Designing a nanobody against a DUF6455 family protein

The chemical problem at this site is to cover greasy side chains while accommodating the polar and charged groups among them. The target, a DUF6455 family protein from an unclassified Roseovarius, presents a largely helical surface where aromatic and aliphatic residues lie beside amides and carboxylates.

Target sequence: MKHDVIGSEQDHTMLLQTMGKVVEVDFAAVFDAEALDLEEWSGMVTSCRGCEWVSGCRKWLRAAKRGDECPMQCRNRATLAGLSAKQGAVA

Starting nanobody: QVQLQESGGGLVQPGGSLRLSCTASESDLPLLMMGWYRQISGKERELVARIIFIFGLTDYSDSVKGRFTITRDNTKNTVYLQMNSLKRGDTAVYYCNARFETSGERFDIWGQGTQVTVSS

Structure prediction before any mutation:
């Protein structure tokens, strides 16, 4: 474990939002389903802020298309996949 | 106790514009979301527009996309709804809504409602 680089909360929130759009997580549906509380969201942002692949993530997102699979380098990949599965339960 | 201060609304011709404002009183409780719902006569309240602060997300109903814009004043708990290209079908009572969290539970605060009437 070499570095835990802490980037800005605002930047990483935007990165997470953008990644979520690409992998088709509907955060409005997640909010309505209460599938992610404030503490859990804060943890996702904190994990993203410690990411050592930020430059790669930004480049990837600029080229990404809606429906693309979350890159293996994303620390929140498993969590985003879980949210995608849960959002389908909301009427 | 948290209270919402609403302003704006009124009577406008089709194609006109209005701006609504809503300010939540100060609170130590986490504020998760603010926005507007509307009640068209004879129908249930429906989402118009909201900002989900915890995800940094703006959410609009399909019927208002491209015509309405919700924004936040970052220095206070205030949101604005700019309503352009108004149609007769937008006539409704518009309720400001704020959602807070306490001890892992969510609760809503509602405004008193603001009448918007689109008529020639």
């Amino acid at each position: 474990m070499k570095h835990d680089v802490i980037g800005s909360e605002q930047d990483h929130t935007m990165l997470l939002q953008t990644m979520g759009k690409v992998v088709e997580v509907d955060f409005a549906a997640v909010f309505d389903a209460e599938a992610l509380d404030l503490e859990e969201w804060s943890g996702m942002v904190t994990s993203c802020r410690g990411c050592e692949w930020v430059s790669g993530c930004r480049k990837w997102l600029r080229a990404a298309k809606r429906g693309d699979e979350c890159p293996m380098q994303c620390r929140n990949r498993a969590t985003l996949a879980g949210l995608s599965a849960k959002q389908g339960a909301v009427a | 106790q948290v209270q919402l201060q609403e302003s704006g609304g009124g009577l406008v011709q089709p194609g006109g514009s209005l701006r609504l404002s809503c300010t939540a009183s100060e609170s130590d409780l986490p504020l998760l979301m603010m926005g507007w719902y509307r009640q068209i006569s004879g129908k249930e309240r429906e989402l118009v527009a909201r900002i989900i602060f915890i995800f940094g997300l703006t959410d609009y109903s399909d019927s208002v996309k491209g015509r309405f814009t919700i924004t936040r004043d970052n220095t206070k708990n205030t949101v604005y709804l700019q309503m352009n290209s108004l149609k007769r079908g937008d006539t409704a009572v518009y309720y400001c809504n704020a959602r807070f969290e306490t001890s892992g539970e969510r609760f809503d605060i509602w405004g008193q409602g603001t009448q918007v009437t689109v008529s020639s």

Residues are numbered sequentially along each chain, not by an antibody convention. All structures and effects described here are computed predictions, with no experimental test behind them.

At the outset, the binder's Leu32 and Met33 in CDR1, Ile52, Ile54 and Phe55 in CDR2, and Arg99 and Arg106 in CDR3 touch the target's Phe31. Binder Arg50 forms a salt bridge with target Asp32. Each candidate is made from the best design so far, the incumbent, and compared with it. All replacements are in the binder.

1. With I52F in CDR2, predicted affinity falls. The binder's Ile52 rests against the target's helical Ala28 and Phe31, whereas the phenylalanine candidate has no reliably modelled placement. Both side chains are hydrophobic, so the likely difficulty is fitting a broad, rigid ring into space that suits isoleucine. The starting design remains the incumbent.

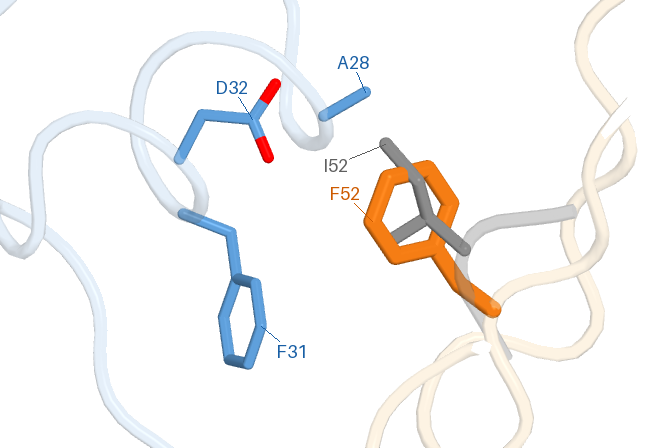
I52F is shown with target Ala28, Phe31 and Asp32, with the old side chain gray, the new one orange and target residues blue, as in all the close-ups. Only one of the repeated predictions is pictured each time, with dashes for its possible hydrogen bonds; the text counts only contacts that most of the models share.

2. G56M in CDR2 and R99L in CDR3 together improve the modelled interface. Binder Gly56 only grazes target Gln17; Met56 lies against the helical Gln10 and Thr13, and its backbone hydrogen-bonds to Gln17. Leu99 keeps the contact Arg99 makes with target Phe31, while binder Phe55 loses touch with target Val30. Methionine's added reach is a plausible source of the gain, but the replacements are not tested separately. Both are carried forward.

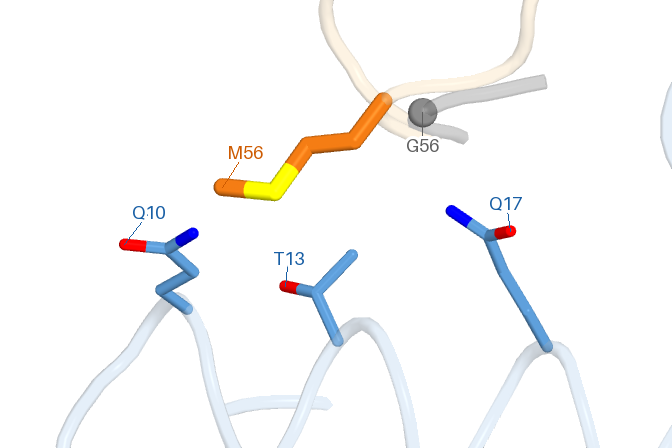
G56M is shown with target Gln10, Thr13 and Gln17.

3. I52T is predicted to impair binding severely. The isoleucine's packing against target Ala28 and Phe31 gives way to a complex that cannot be modelled with confidence. Threonine is also branched at its beta carbon, but it is smaller and brings a hydroxyl to a nonpolar patch, which probably makes it a poor filler. Ile52 stays.

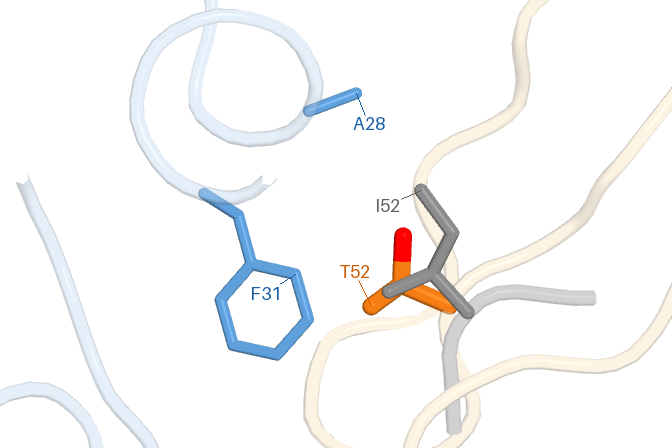
I52T appears beside target Ala28 and Phe31.

4. F55L in CDR2 leaves predicted affinity essentially unchanged. Leucine keeps the backbone hydrogen bond to target Gln17 and the packing against Phe27, Phe31 and Trp41, but no longer reaches Leu36. Elsewhere, binder Arg106 gains a hydrogen bond to the target's Leu36 backbone, while binder Met33 and Leu57 lose contact with target Phe31 and Phe27, respectively. A sizeable aliphatic group apparently serves about as well as a ring here. With no clear gain, the incumbent keeps Phe55.

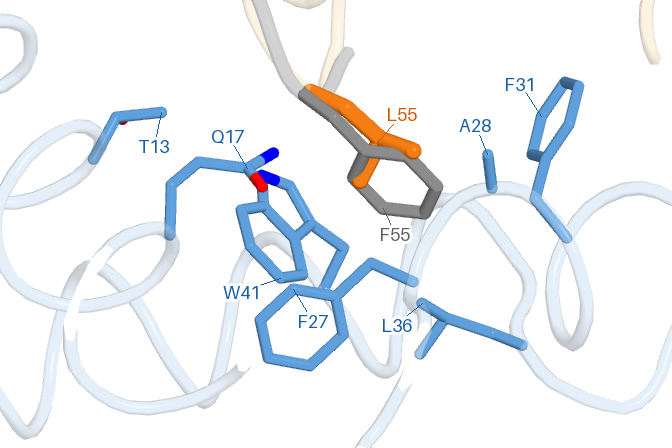
F55L is drawn among target Thr13, Gln17, Phe27, Ala28, Phe31, Leu36 and Trp41.

5. The predicted effect of L99F in CDR3 is strongly negative. Binder Leu99 packs against target Phe31, and no dependable arrangement emerges with phenylalanine in its place. Aromatic rings can pair favorably, but Phe31 is already surrounded by binder side chains and may leave no room for another ring. The replacement is dropped.

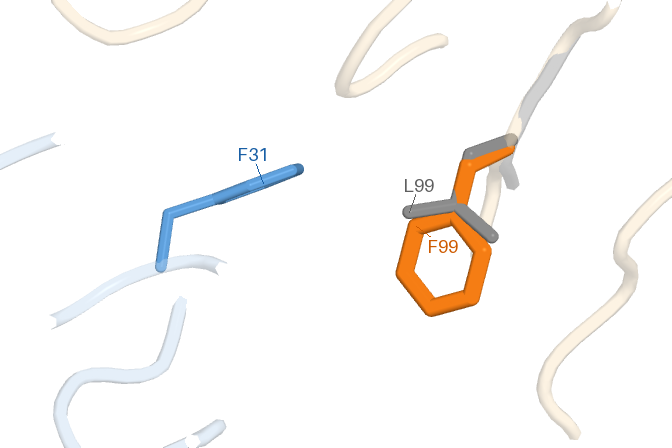
L99F, laid onto the earlier design's pose, is shown with target Phe31.

6. When P30L in CDR1 is combined with M56L in CDR2, the modelled interface deteriorates sharply. In the incumbent, Pro30 touches target Leu38, and Met56 contacts target Gln10, Thr13 and Gln17. The candidate's binding geometry is uncertain. Removing proline may loosen its loop, and leucine lacks methionine's slender reach, but either change or both could be responsible. Neither is kept.

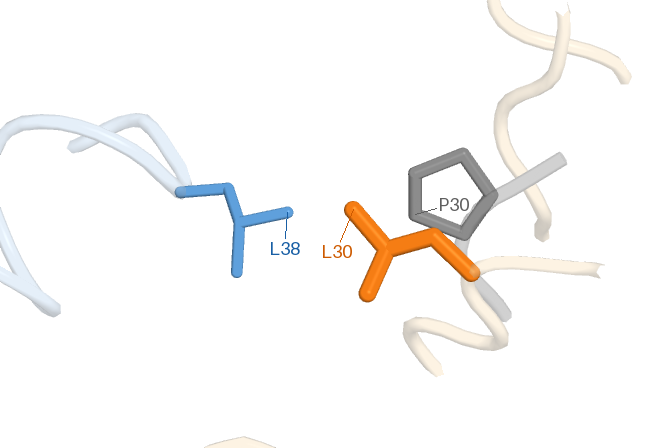
P30L, overlaid on the earlier design's pose, is shown with target Leu38.

7. I52V makes the modelled interaction much weaker. Valine is just one carbon short of the isoleucine that meets target Ala28 and Phe31, yet the candidate has no trustworthy placement. Polarity cannot explain this result. Taken with phenylalanine and threonine, it suggests that position 52 needs a close match in size and shape. The incumbent stands.

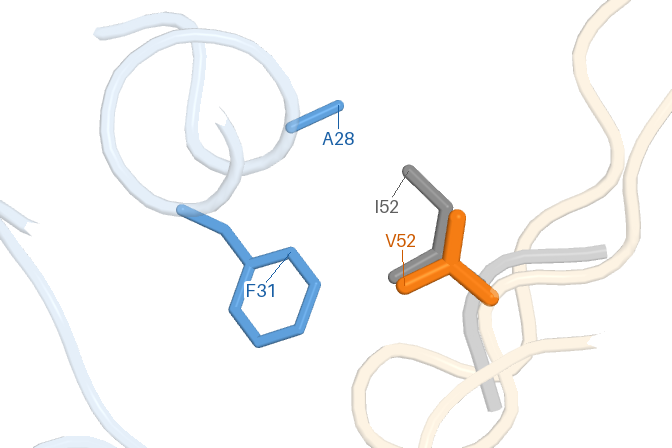
I52V is drawn next to target Ala28 and Phe31.

8. Predicted affinity falls steeply with R106Y in CDR3. Binder Arg106 lies along target Phe31 and the loop residue Glu34, and hydrogen-bonds to the Phe31 backbone. With tyrosine, the complex is not confidently modelled. Tyrosine can donate a hydrogen bond too, but its stiff ring probably cannot follow the path of arginine's flexible chain. Arg106 is retained.

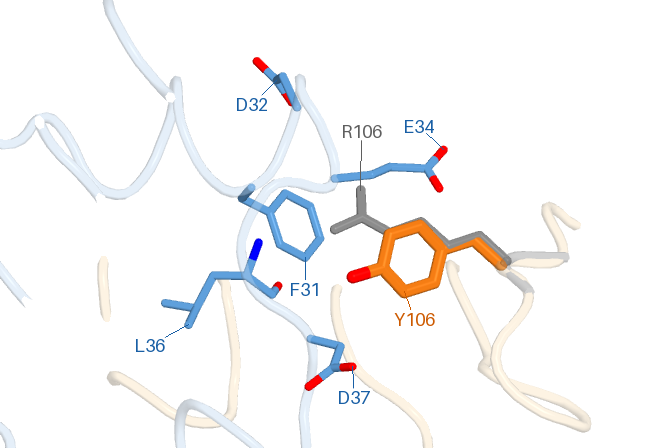
R106Y, laid onto the earlier design's pose, is shown with target Phe31, Asp32, Glu34, Leu36 and Asp37.

9. R106N has a strongly negative predicted effect. Arginine's contacts with target Phe31 and Glu34 have no reliable counterpart in this candidate, whose placement is uncertain. Asparagine is polar and avoids the bulk of a ring, but it may be too short to lie along those residues. The incumbent is unchanged.

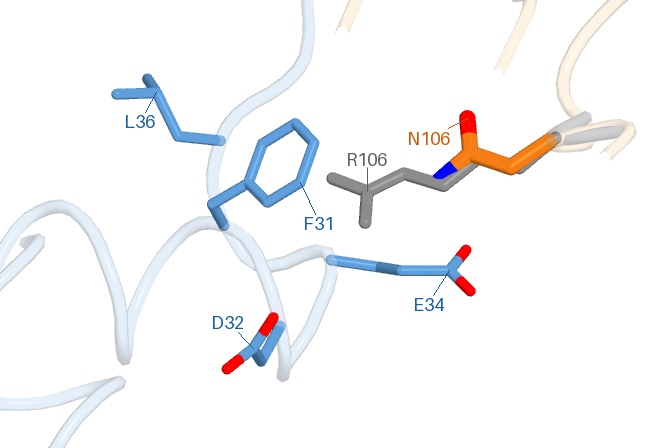
R106N is superimposed on the earlier design's pose beside target Phe31, Asp32, Glu34 and Leu36.

10. D59M in CDR2, paired with R106F in CDR3, is predicted to impair binding greatly. Binder Asp59 only brushes target Ala28, while Arg106 supplies packing and a hydrogen bond at target Phe31. The candidate yields no convincing complex. The tyrosine result makes the ring at 106 a reasonable suspect, although the effect of Met59 cannot be separated from it. Both replacements are discarded.

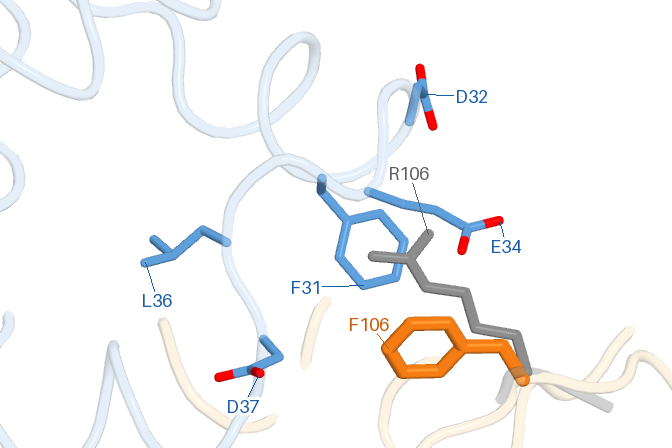
R106F, placed on the earlier design's pose, is shown with target Phe31, Asp32, Glu34, Leu36 and Asp37.

11. With L99K in CDR3, predicted affinity rises. Lysine packs against target Phe31 as leucine does, and the new contacts appear elsewhere: binder Phe55 regains target Val30, and binder Glu101 packs against target Leu38 and hydrogen-bonds to its backbone. Lysine's slim hydrocarbon stem may cover the ring while allowing the loops to settle better. No salt bridge appears for it, and the starting arginine is also positive, so charge alone is a doubtful explanation. This candidate becomes the incumbent.

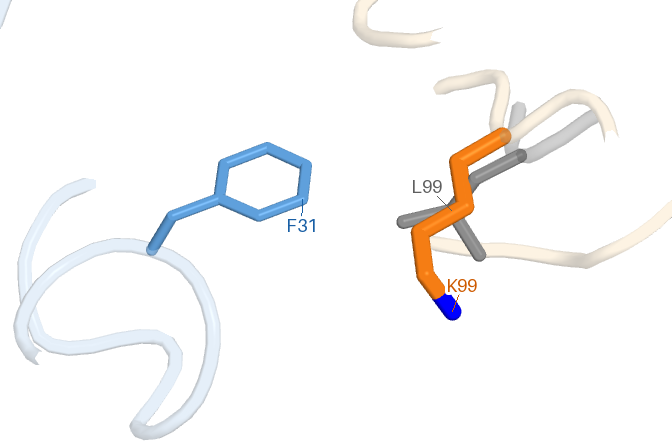
L99K is shown beside target Phe31.

12. The modelled interaction gets far weaker with F55N and M56N, neighbors in CDR2. Binder Phe55 sits among target Phe27, Val30, Phe31, Leu36 and Trp41, and Met56 now covers target Met14 as well as Gln10 and Thr13. With the asparagines, no placement is reliable. Their backbones could in principle still bond to target Gln17, so lost nonpolar surface is the likelier cause, though the share of each position is unknown. Neither is adopted.

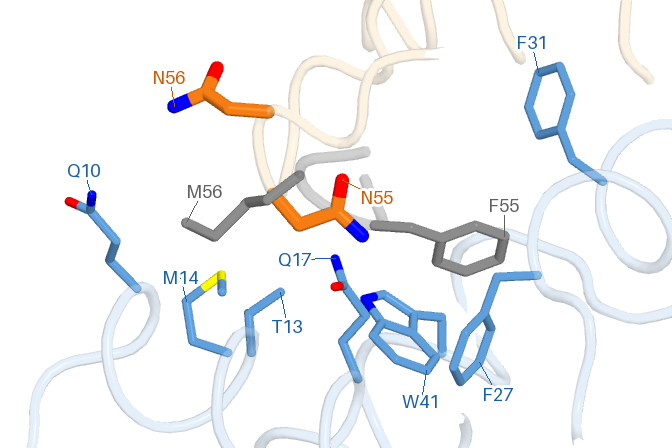
F55N and M56N, laid onto the earlier design's pose, are shown with target Gln10, Thr13, Met14, Gln17, Phe27, Phe31 and Trp41.

13. I54M in CDR2 is predicted to improve binding. In the incumbent, Ile54 packs against target Phe31, and its backbone hydrogen-bonds to target Trp41. Met54 preserves both interactions and extends its packing to Leu36 and Asp37 in the target's loop and to the helical Leu38 and Trp41. A longer, unbranched side chain seems able to follow this surface farther than isoleucine can. Met54 joins Met56 and Lys99 in the incumbent.

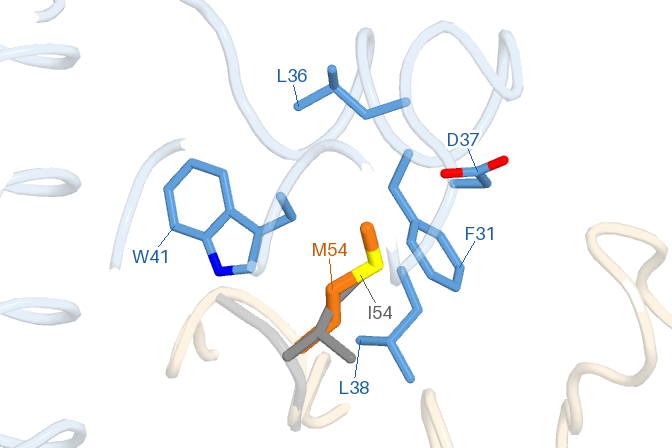
I54M is drawn with target Phe31, Leu36, Asp37, Leu38 and Trp41.

14. Under K99S and R106Y, both in CDR3, the modelled interface deteriorates badly. Binder Lys99 and Arg106 each lie against target Phe31, and the candidate lacking them cannot be positioned with confidence. Serine offers little surface for covering a ring, but Tyr106 is already strongly unfavorable on its own, so this pair says little about serine. The incumbent holds.

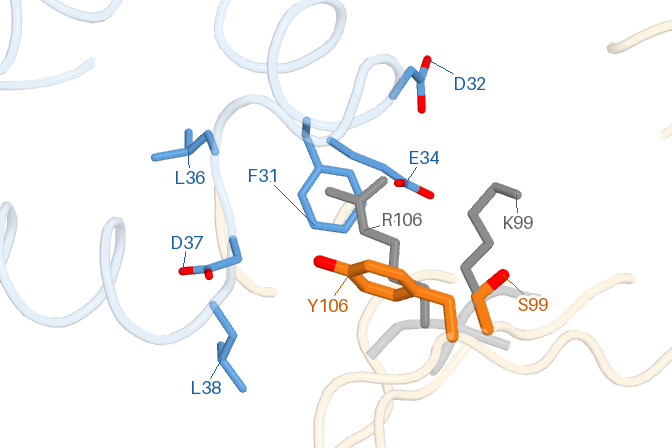
R106Y and K99S are shown with target Phe31, Asp32, Glu34, Leu36, Asp37 and Leu38.

15. The predicted effect of R106Q in CDR3 is about neutral. Glutamine keeps arginine's packing against target Phe31 and Glu34, but lacks the hydrogen bond to the Phe31 backbone. Neither that bond nor the positive charge therefore seems essential. Set against asparagine and the aromatic replacements, this points to length and flexibility as what position 106 needs. Arg106 stays, since glutamine brings no clear advantage.

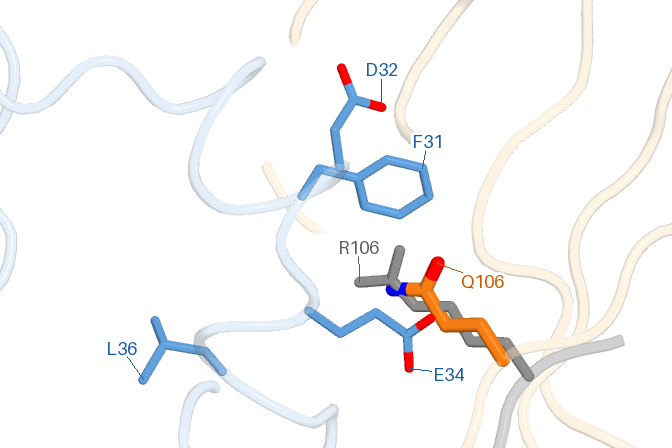
R106Q appears with target Phe31, Asp32, Glu34 and Leu36.

16. F55N and L57G in CDR2 make predicted affinity fall sharply. Binder Phe55 occupies the target's aromatic cluster, and Leu57 covers target Phe27 and Ala28; without them, the modelled complex is unreliable. Both replacements strip away hydrophobic surface, and glycine may also loosen the loop. Asn55 again comes with a partner, so its own cost remains unknown. Neither is carried forward.

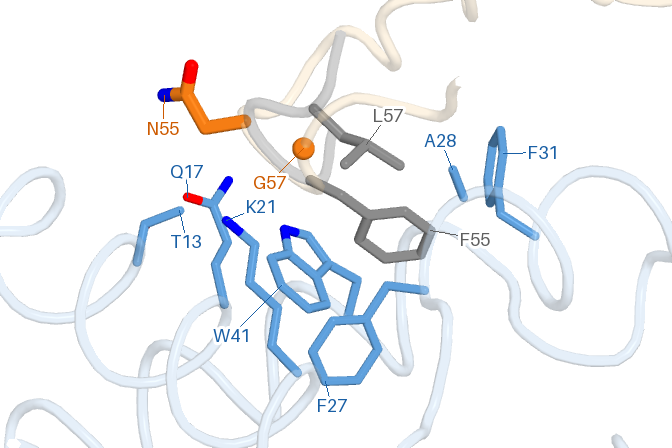
F55N and L57G, overlaid on the earlier design's pose, are shown with target Thr13, Gln17, Lys21, Phe27, Ala28, Phe31 and Trp41.

The best design overall is candidate 13, which differs from the start by I54M, G56M and R99K. Its interface is confidently modelled, and it is predicted to bind far better than the starting nanobody.

Final sequence: QVQLQESGGGLVQPGGSLRLSCTASESDLPLLMMGWYRQISGKERELVARIIFMFMLTDYSDSVKGRFTITRDNTKNTVYLQMNSLKRGDTAVYYCNAKFETSGERFDIWGQGTQVTVSS

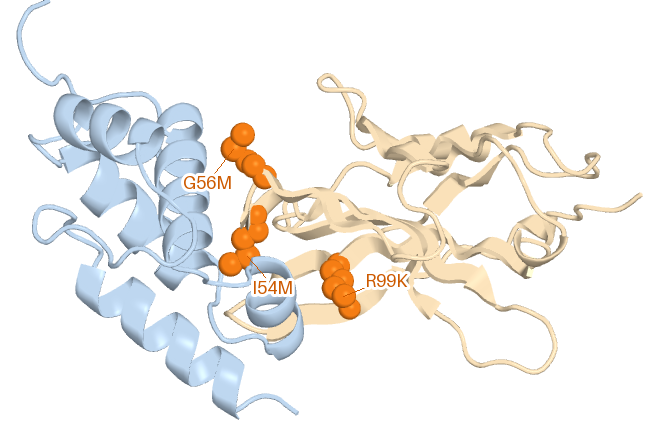
The whole final complex is shown with the target pale blue, the binder pale orange and the side chains that differ from the start as orange spheres.

The predictions favor a binder that closely surrounds the target's Phe31 and spreads nonpolar contact over the neighboring surface. CDR2 carries much of this interface. It favors isoleucine at 52, methionine at 54 reaching toward target Leu38 and Trp41, and a substantial hydrophobic residue, phenylalanine or leucine, at 55. Met56 extends coverage to target Gln10, Thr13 and Met14, and Leu57 covers Phe27 and Ala28, though neither is tested alone. CDR2 backbone hydrogen bonds to target Gln17 and Trp41, the salt bridge from binder Arg50 to target Asp32, and packing by binder Pro30, Leu32 and Met33 persist in the best design.

In CDR3, the predictions favor long, flexible side chains against target Phe31: lysine at 99, and arginine or glutamine at 106. Binder Glu101 contacts target Leu38 but sits near the like-charged Asp37, a possible liability that remains untested. The changes to avoid are aromatic rings at 52, 99 and 106, shortening to valine or threonine at 52 or to asparagine at 106, and paired replacements that strip hydrophobic bulk from positions 55 to 57.